# Tuning a minibinder against a Corallococcus PEP-CTERM protein

The target is a PEP-CTERM sorting domain-containing protein from Corallococcus, possibly just one domain of it. The site combines a face of β-strands, a helix near the end of the chain and the surrounding loops. All structures and binding effects described here come from computation, and none from experiment.

Target sequence: MADAGYRSIEVSVVNNTQATLNVRTATITGVDTGWIDGEQATVGEPIEQYAGALWGVSTDNPAATAGATVHLSGFGNVPVAIDFRNDQFGTSTVNATGNDKIRTSVGQLQTSDPNHTIFQVELLPAQTIAHTQALALRGVGGIAGLLAAHKKDK

Starting binder sequence: NLIRKYFRKARKLVKVAKSSIMFNYVIAAIYYLYESAFNPTFSEEKLEKIFKIFEKYFEKILKEKDPEKKLELMKELVKELKEYYEKNQ

Structure prediction before any mutation:
């Protein structure tokens, strides 16, 4: 209905580390799959400290997996890898692999239609730096808490 | 169609969310638009009300230059969307 096709998966990525990250690679991994308009991960795109990006892929083919893999560089010994897919059965998987400086946290925003999913990936310092950790904790007060309260009230 | 129009508007709000707190509230607003659009129990009449709530705040958020006031508008948008959606699903 929206630009989401028959099947879609979207990932919000929040950079709560102390450095700017850049999209180094972005590869569609699904057949008959394309970036949702305005939600493409573009090589060279920066995600500044305390900023975020929203990426999404979709397919009109009911038998196809919608998926992509994005690598972020600029902080740590290897790029952060974010692999996201929603398969032909409506099963979504997001794998976010950090590095020596960055740890990841993945949460699903629960939706009614498994063919259209949205996740959040939070990028956090791997080791405690007191100032940076305090800022990151203050910055992440919103979405998981808001949605968790919503689900319990149902 | 109207659903496509409002998802496009929501994506514009992502671009003006200049902090992770603002970004999270915009993503929450997008969540309620998606849930309203894809929940089979959510009638077209209810979806139109969700769109009216979004329209009430959209231009105000885009035009606001004060970061603190912009964040408060984003919070108000999410609060109204959440309250309506939860009461009417």
């Amino acid at each position: 209905m929206a630009d989401a096709g028959y099947r879609s998966i979207e990932v919000s990525v929040v950079n709560n580390t102390q450095a700017t990250l850049n999209v180094r690679t972005a590869t569609i991994t699904g057949v008959d799959t394309g970036w949702i308009d305005g939600e493409q991960a573009t090589v060279g795109e920066p995600i500044e400290q305390y900023a975020g990006a929203l990426w999404g892929v979709s397919t009109d083919n009911p038998a196809a997996t919608a998926g992509a893999t994005v690598h972020l560089s600029g902080f740590g010994n290897v790029p952060v890898a974010i692999d996201f897919r929603n398969d032909q059965f409506g099963t979504s998987t997001v794998n976010a692999t950090g590095n020596d400086k960055i740890r990841t946290s993945v949460g699903q925003l629960q939706t009614s239609d498994p063919n259209h999913t949205i996740f959040q990936v939070e990028l956090l310092p791997a080791q405690t730096i007191a100032h940076t950790q305090a800022l990151a904790l203050r910055g992440v007060g919103g979405i998981a808490g808001l949605l968790a309260a919503h689900k319990k009230d149902k | 169609n109207l659903i496509r129009k409002y998802f496009r508007k929501a994506r514009k709000l992502v671009k003006v969310a200049k902090s992770s707190i603002m970004f999270n509230y915009v993503i929450a607003a997008i969540y309620y638009l998606y849930e309203s659009a894809f929940n089979p129990t959510f009638s077209e009449e209810k979806l139109e009300k969700i769109f009216k709530i979004f329209e009430k705040y959209f231009e105000k958020i885009l035009k606001e230059k004060d970061p603190e006031k912009k964040l408060e508008l984003m919070k108000e948008l999410v609060k109204e969307l959440k309250e309506y959606y939860e009461k009417n699903q």

The binder has 89 residues and meets the site mainly through its second helix. Each design adds several mutations to the reference, the best binder so far. Mutations are always in the binder, and the residues they contact belong to the target.

## Design 1

Three mutations fall in the second helix: asparagine 24 to glutamine, tyrosine 31 to lysine and phenylalanine 38 to tyrosine. Asn24 hydrogen-bonds to target Gln120, Tyr31 lies against Leu109, Gln110, Thr111, Leu147 and His150, and Phe38 rests on His116.

Predicted affinity is lower. Tyr38 keeps its partner, but Gln24 trades Gln120 for the Gly142 backbone and Lys31 retains only Leu147. Either loss could be responsible.

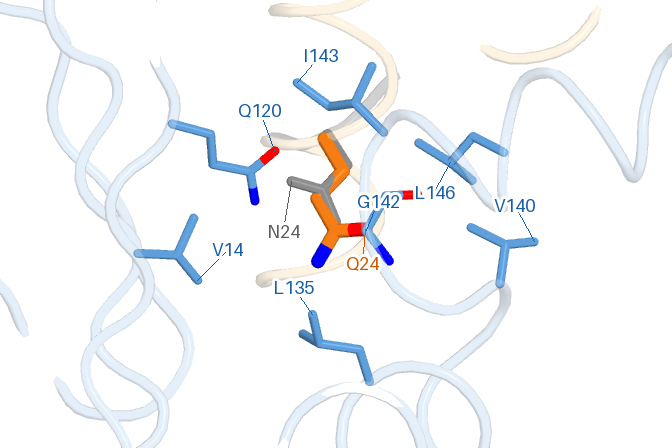
Asparagine 24 to glutamine, with the old side chain gray, the new one orange and target residues, including Gln120 and Gly142, blue. Only one of the repeated predictions is pictured each time, with dashes for its possible hydrogen bonds; the text counts only contacts that most of the models share.

## Design 2

Lysine 18 goes to isoleucine, phenylalanine 23 to lysine and asparagine 39 to aspartate. In the binder's loops, Lys18 grazes target Tyr50 and Asn39 touches Ser112. Phe23, in the second helix, covers Ser12, Val14, Gly52 and Ala53.

The predicted effect is strongly negative, and no reliable binding arrangement emerges. A charge probably suits this largely nonpolar strand patch poorly.

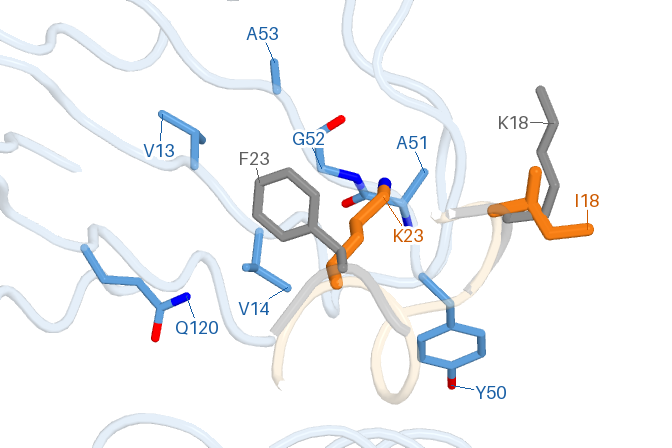
Phenylalanine 23 to lysine and lysine 18 to isoleucine, overlaid on the reference pose near target Val14, Tyr50 and Gly52.

## Design 3

The second helix receives isoleucine 21 to tyrosine, alanine 28 to leucine, isoleucine 30 to lysine and phenylalanine 38 to tyrosine. Ile21 contacts target Gly139 and Phe38 contacts His116. Ala28 hardly reaches Ile143 and Leu146, and Ile30 only brushes Leu54 and Ile118.

This design comes out ahead in the prediction and becomes the reference, with all four mutations. Tyr21 and Leu28 meet Leu146 and Leu147 on the target helix, and Tyr38 stays on His116. Lys30 lies across Leu54 and forms salt bridges with Glu10 and Glu39. Added nonpolar contact and charge pairing plausibly both contribute.

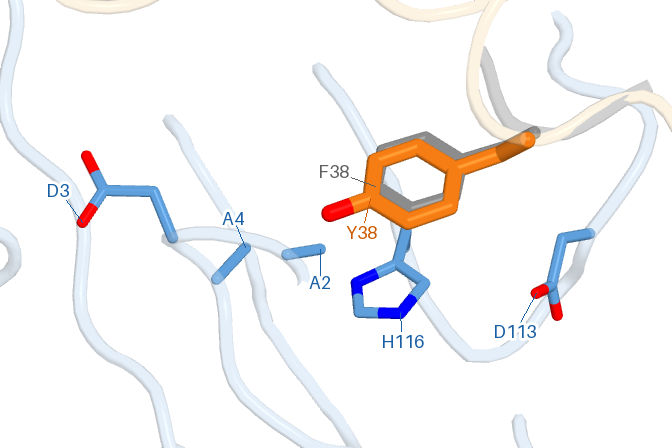
Phenylalanine 38 to tyrosine, near target Asp113 and His116.

## Design 4

The mutations are arginine 4 to tryptophan, phenylalanine 23 to glutamine, glutamate 35 to glutamine and lysine 75 to arginine. Arg4, in the first helix, skims the target's N-terminus, Phe23 covers the strand patch, and Glu35 hydrogen-bonds to the side chain and backbone of Ser112. Lys75, in the fourth helix, has no stable partner.

Predicted affinity falls sharply. Trp4 gains N-terminal packing, and Gln23 hydrogen-bonds to Ser12 and the backbone of Gly52 and Ala53. These gains apparently cannot replace the ring's coverage and the backbone bond lost by Gln35.

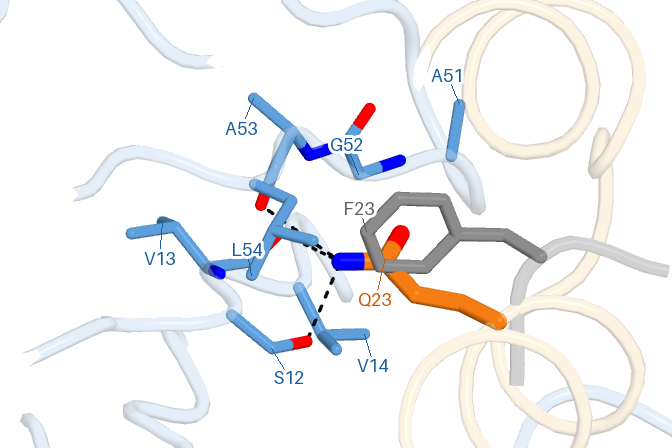
Phenylalanine 23 to glutamine, beside target Ser12, Gly52 and Ala53.

## Design 5

Here phenylalanine 7 goes to lysine, phenylalanine 23 to serine and tyrosine 25 to valine. The original rings rest on target Asp3, the strand patch and Leu146, respectively.

The design scores far below the reference, and the model cannot place it with confidence. Serine and valine are probably too small to cover what the rings did.

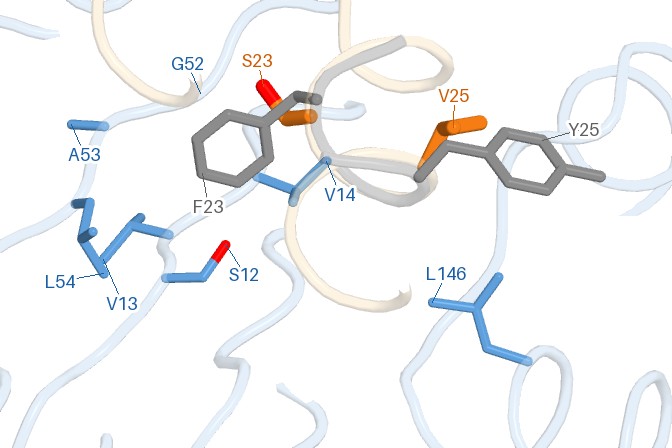
Phenylalanine 23 to serine and tyrosine 25 to valine, with target Val14, Gly52 and Leu146.

## Design 6

Phenylalanine 7 to tyrosine joins phenylalanine 23 to arginine, leucine 28 to valine and glutamate 35 to lysine. The old residues contact target Asp3, the strand patch, Leu147 and Ser112, in that order.

Together the mutations are expected to hurt badly, and the binder's position becomes uncertain. Likely causes include another charge on the strand patch and the replacement of Glu35, a hydrogen-bond acceptor, with a donor.

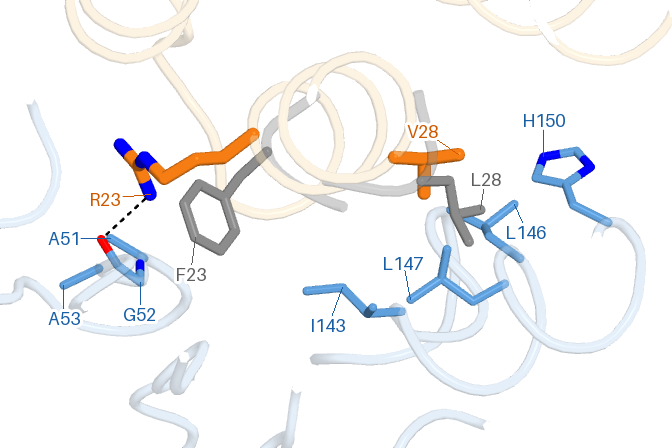
Phenylalanine 23 to arginine and leucine 28 to valine, near target Gly52, Ala53 and Leu147.

## Design 7

Serine 20 goes to isoleucine, phenylalanine 23 to lysine and asparagine 24 to histidine. Ser20, early in the second helix, hydrogen-bonds to target Asn16 and pairs backbones with Tyr50. Phe23 covers the strands, while Asn24 bonds to Gln120 and the Gly141 backbone.

The predicted loss is large, with no dependable complex. Isoleucine lacks serine's hydroxyl and lysine lacks a ring, so neighboring anchors may fail together.

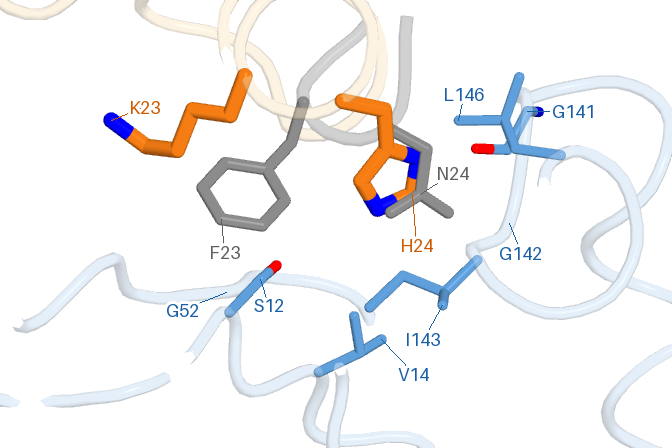
Asparagine 24 to histidine and phenylalanine 23 to lysine, among target Val14, Gly52 and Gly141.

## Design 8

This design combines phenylalanine 23 to tyrosine, leucine 28 to glutamine and tyrosine 31 to leucine. Phe23 sits on the strand patch, Leu28 on target Leu147, and Tyr31 along the loop from Leu109 to Thr111.

It comes out far behind in the prediction. The binder shifts, Gln28 and Leu31 turn to Ile143, and binder Arg11 loses its salt bridge to Glu39. Tyr23 hydrogen-bonds to Ser12 but leaves Val14, suggesting that even one added hydroxyl may disturb the fit.

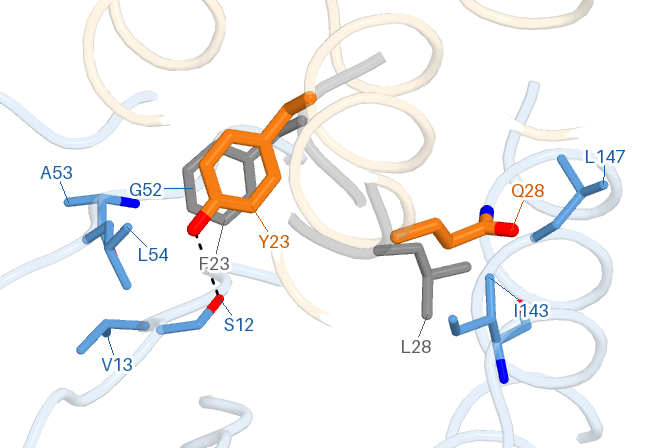
Phenylalanine 23 to tyrosine and leucine 28 to glutamine, with target Ser12, Ile143 and Leu147.

## Design 9

The mutations are asparagine 1 to tyrosine, arginine 4 to tryptophan, asparagine 24 to threonine and isoleucine 27 to methionine. Asn1 has no lasting contact and Arg4 very little. Asn24 links target Gln120 and Gly141, and Ile27 nestles against Ser12, Leu54 and Ile143.

Predicted affinity is much lower. Thr24 packs against the target helix but makes neither hydrogen bond, and Met27 loses Ile143. These central losses probably outweigh Trp4's contact with Asp3.

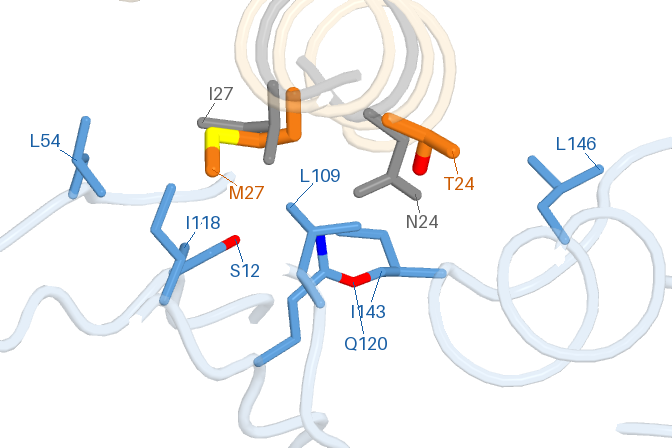
Asparagine 24 to threonine and isoleucine 27 to methionine, near target Leu54, Gln120 and Ile143.

## Design 10

Asparagine 1 goes to glutamine, leucine 28 to valine and lysine 30 to leucine. Asn1 is free of the target, Leu28 touches its Leu147, and Lys30 pairs with its Glu10 and Glu39.

The design scores well below the reference, a large predicted loss. Leu30 keeps Leu54 but cannot form salt bridges, and the shorter Val28 meets Ile143 and Leu146 instead of Leu147. Nonpolar contact alone seems insufficient beside the two glutamates.

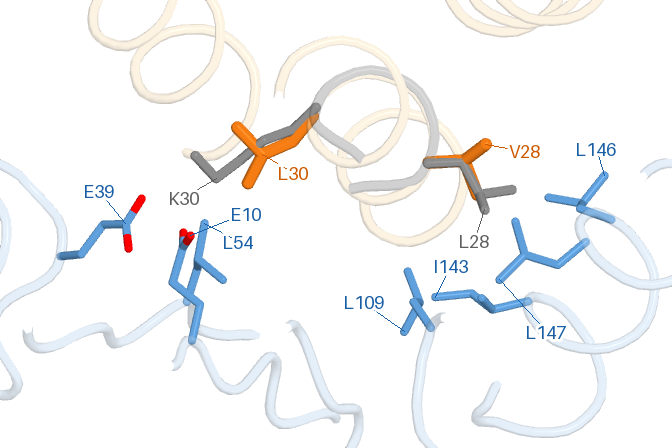
Lysine 30 to leucine and leucine 28 to valine, with target Glu10, Glu39 and Leu147.

## Design 11

Arginine 4 to methionine and serine 19 to histidine accompany tyrosine 21 to proline and leucine 28 to asparagine. Arg4 and the loop residue Ser19 make only glancing contacts, whereas Tyr21 and Leu28 hold target Leu146 and Leu147.

The predicted effect is negative. Met4 finds Met1 and Asp3, and His19 finds Glu48 and Ala51, but Pro21 and Asn28 have no stable partners and the binder moves. A weaker hold on the target helix is the likely cost.

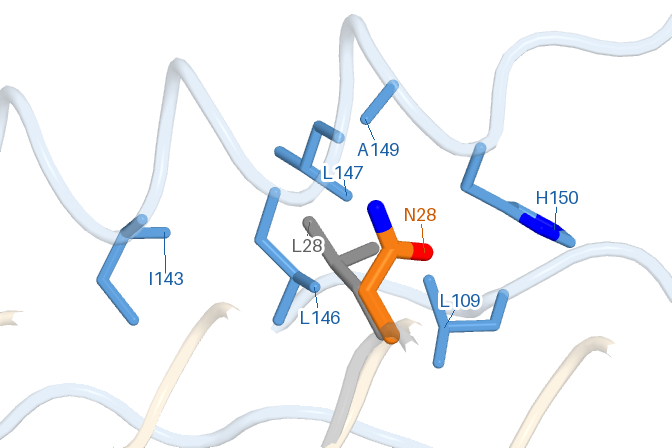
Leucine 28 to asparagine, facing target Ile143, Leu146 and Leu147.

## Design 12

Three consecutive residues change: phenylalanine 23 to isoleucine, asparagine 24 to tyrosine and tyrosine 25 to tryptophan. In the reference they engage the strand patch, target Gln120 and Gly141, and Leu146, respectively.

The set is expected to hurt greatly. In a displaced pose, Ile23 keeps only Val14 and Gly52, Tyr24 touches Gln120 without bonding, and Trp25 moves to Leu147. Shape appears to matter here as well as hydrophobicity.

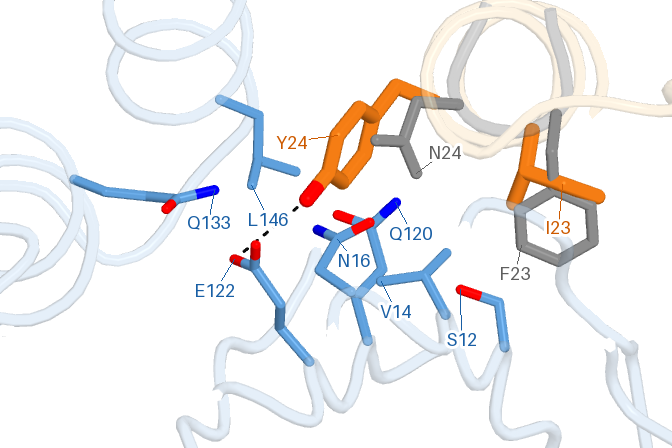
Asparagine 24 to tyrosine and phenylalanine 23 to isoleucine, beside target Val14 and Gln120.

## Design 13

Isoleucine 27 goes to methionine, tyrosine 34 to valine and tyrosine 38 to valine, all in the second helix. Ile27 contacts target Ser12, Leu54 and Ile143. Tyr34 bonds to Glu10 and leans on Ile118, and Tyr38 rests on His116.

The design comes out behind in the prediction. Met27 keeps all three partners, but Val34 loses Glu10 and Val38 loses His116. The valines may be responsible, partly because β-branched residues suit helices poorly.

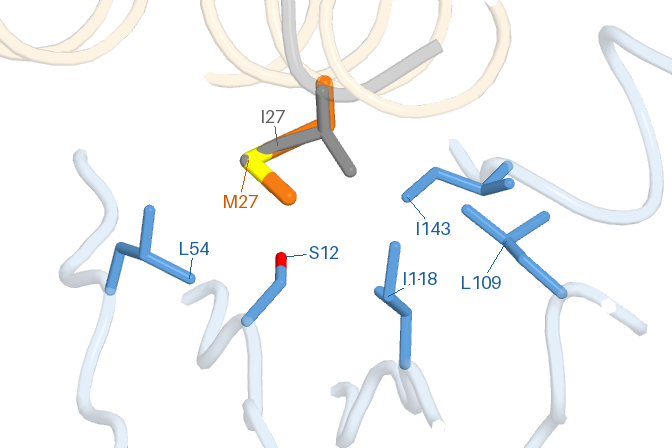
Isoleucine 27 to methionine, among target Ser12, Leu54 and Ile143.

## Design 14

The mutations are asparagine 1 to aspartate, tyrosine 31 to lysine and tyrosine 34 to alanine. Asn1 has no regular partner, Tyr31 lines the target loop and bonds to the Gln110 backbone, and Tyr34 contacts Glu10 and Ile118.

Predicted affinity is higher, and all three mutations pass into the new reference. Asp1 stays unengaged, Lys31 bonds to the Leu109 backbone, and Ala34 makes little contact. Binder Glu35 gains packing on Gln110 and a bond to the Thr111 backbone. Removing two rings may let the loop settle better, although Lys31 and that Thr111 bond also appear in Design 1, so neither guarantees a gain.

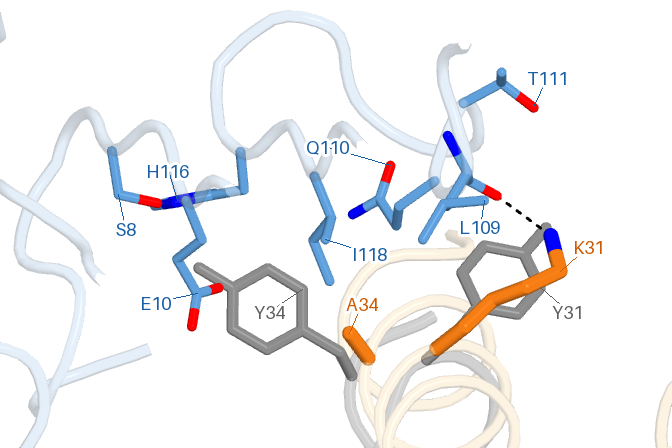
Tyrosine 31 to lysine and tyrosine 34 to alanine, near target Glu10, Leu109 and Gln110.

## Design 15

Arginine 4 goes to alanine, phenylalanine 7 to isoleucine and tyrosine 32 to phenylalanine. Arg4 lies against target Ala2 and Asp3, while Phe7 and Tyr32 just brush Asp3 and Leu147.

Predicted affinity drops steeply. The new residues make almost no contact, and binder Tyr21 loses Leu146, though binder Arg8 gains a salt bridge to Asp3. These modest changes do not explain so large an effect.

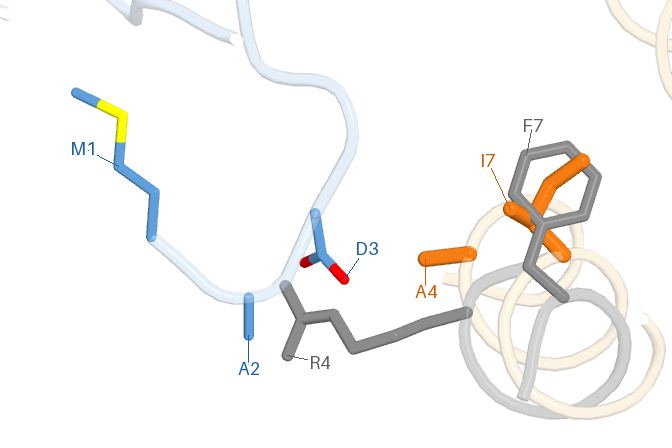
Arginine 4 to alanine and phenylalanine 7 to isoleucine, beside target Met1, Ala2 and Asp3.

## Design 16

This design carries serine 20 to asparagine, tyrosine 25 to isoleucine and glutamate 35 to arginine. Ser20 contacts target Asn16, Tyr50 and Ala51, Tyr25 spans Leu146 and His150, and Glu35 bonds to Thr111 and Ser112.

It scores far below the reference in the prediction. Asn20 keeps its hydrogen bonds but loses Ala51, Ile25 loses His150, and Arg35 retains only a backbone-mediated bond to Ser112. Arginine probably cannot replace a carboxylate that accepts bonds from this loop.

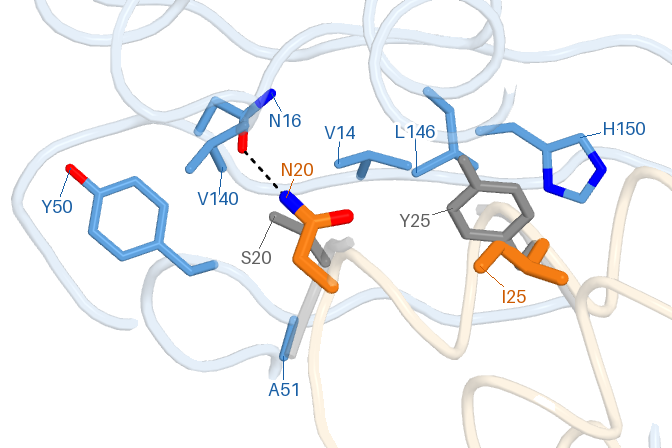
Serine 20 to asparagine and tyrosine 25 to isoleucine, with target Asn16, Tyr50, Leu146 and His150.

## Design 17

Phenylalanine 7 goes to tyrosine, lysine 15 to glutamate, glutamate 35 to aspartate and asparagine 39 to glycine. Phe7, Lys15 and Asn39 lightly touch target Asp3, Gly38 and Ser112, while Glu35 grips the loop from Gln110 to Ser112.

The predicted effect is strongly negative. Asp35 keeps only the bond to the Ser112 backbone, and the other new residues remain peripheral. With the charge preserved, reach seems to matter at position 35.

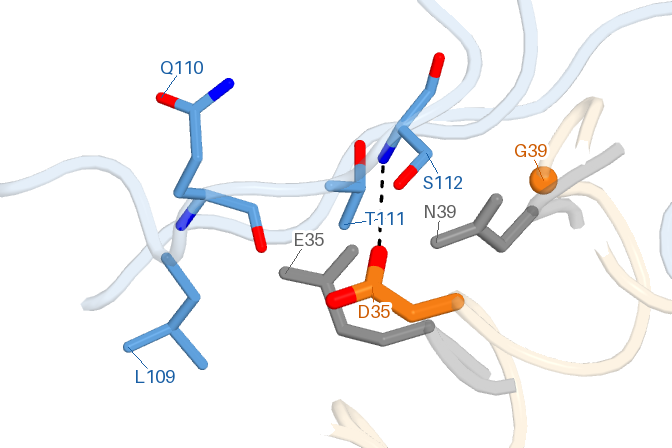
Glutamate 35 to aspartate and asparagine 39 to glycine, by target Gln110, Thr111 and Ser112.

## Design 18

The mutations are serine 19 to asparagine, asparagine 24 to glutamine and tyrosine 38 to phenylalanine. Ser19 grazes target Tyr50, Asn24 bonds to Gln120 and Gly141, and Tyr38 lies on Asp113 and His116.

Predicted affinity is lower. Asn19 changes little and Phe38 keeps both partners while adding Ala4, but Gln24 loses both hydrogen bonds. As in Design 1, glutamine may be too long for this position.

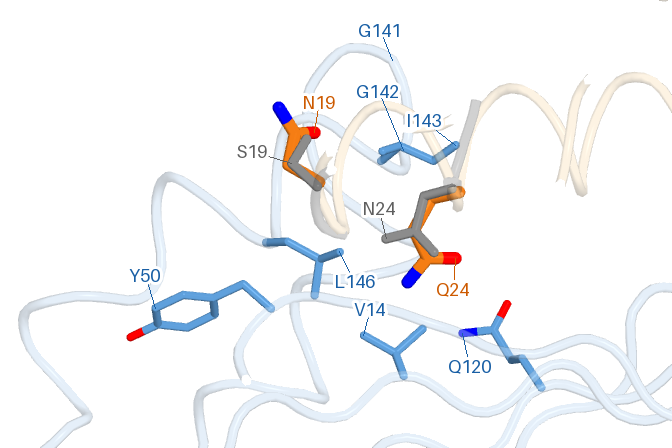
Asparagine 24 to glutamine and serine 19 to asparagine, near target Tyr50, Gln120 and Gly141.

## The resulting binder

Design 14 is the best overall, with a confidently modelled interface and a predicted affinity far above that of the starting binder. It carries Asp1, Tyr21, Leu28, Lys30, Lys31, Ala34 and Tyr38.

Final binder sequence: DLIRKYFRKARKLVKVAKSSYMFNYVILAKKYLAESAYNPTFSEEKLEKIFKIFEKYFEKILKEKDPEKKLELMKELVKELKEYYEKNQ

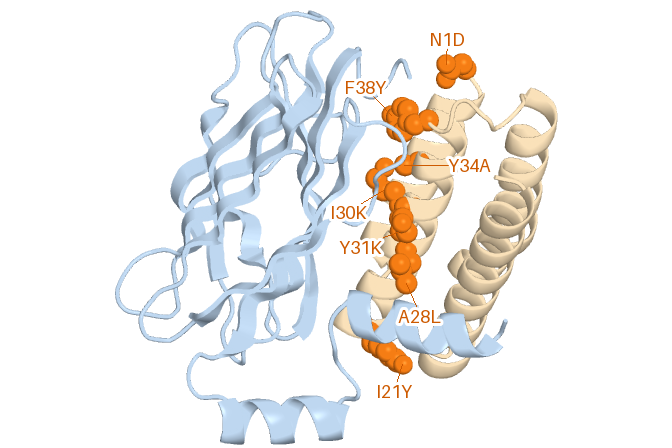
The final complex, with the target pale blue, the binder pale orange and side chains that differ from the start as orange spheres.

## What the target wants from a binder

Because no mutation is tested alone, preferences at single positions are inferences. The predictions favor a binder helix with a nonpolar center: Phe23 on the target's strand patch, Ile27 between target Leu54 and Ile143, and Tyr21, Tyr25 and Leu28 against the target helix.

Around that center they favor polar side chains of the right length. Binder Ser20 bonds to target Asn16, Asn24 to Gln120 and Gly141, and Glu35 to Thr111 and Ser112. Binder Arg11 and Lys30 supply positive charge to the acidic patch around target Glu39. Lys31 paired with a small Ala34 suits the neighboring loop, and an aromatic ring at position 38 covers target His116.

The predictions argue against replacing binder Phe23, Asn24 or Glu35, even with close relatives, against shortening Leu28 or making it polar, and against removing the charge of Lys30.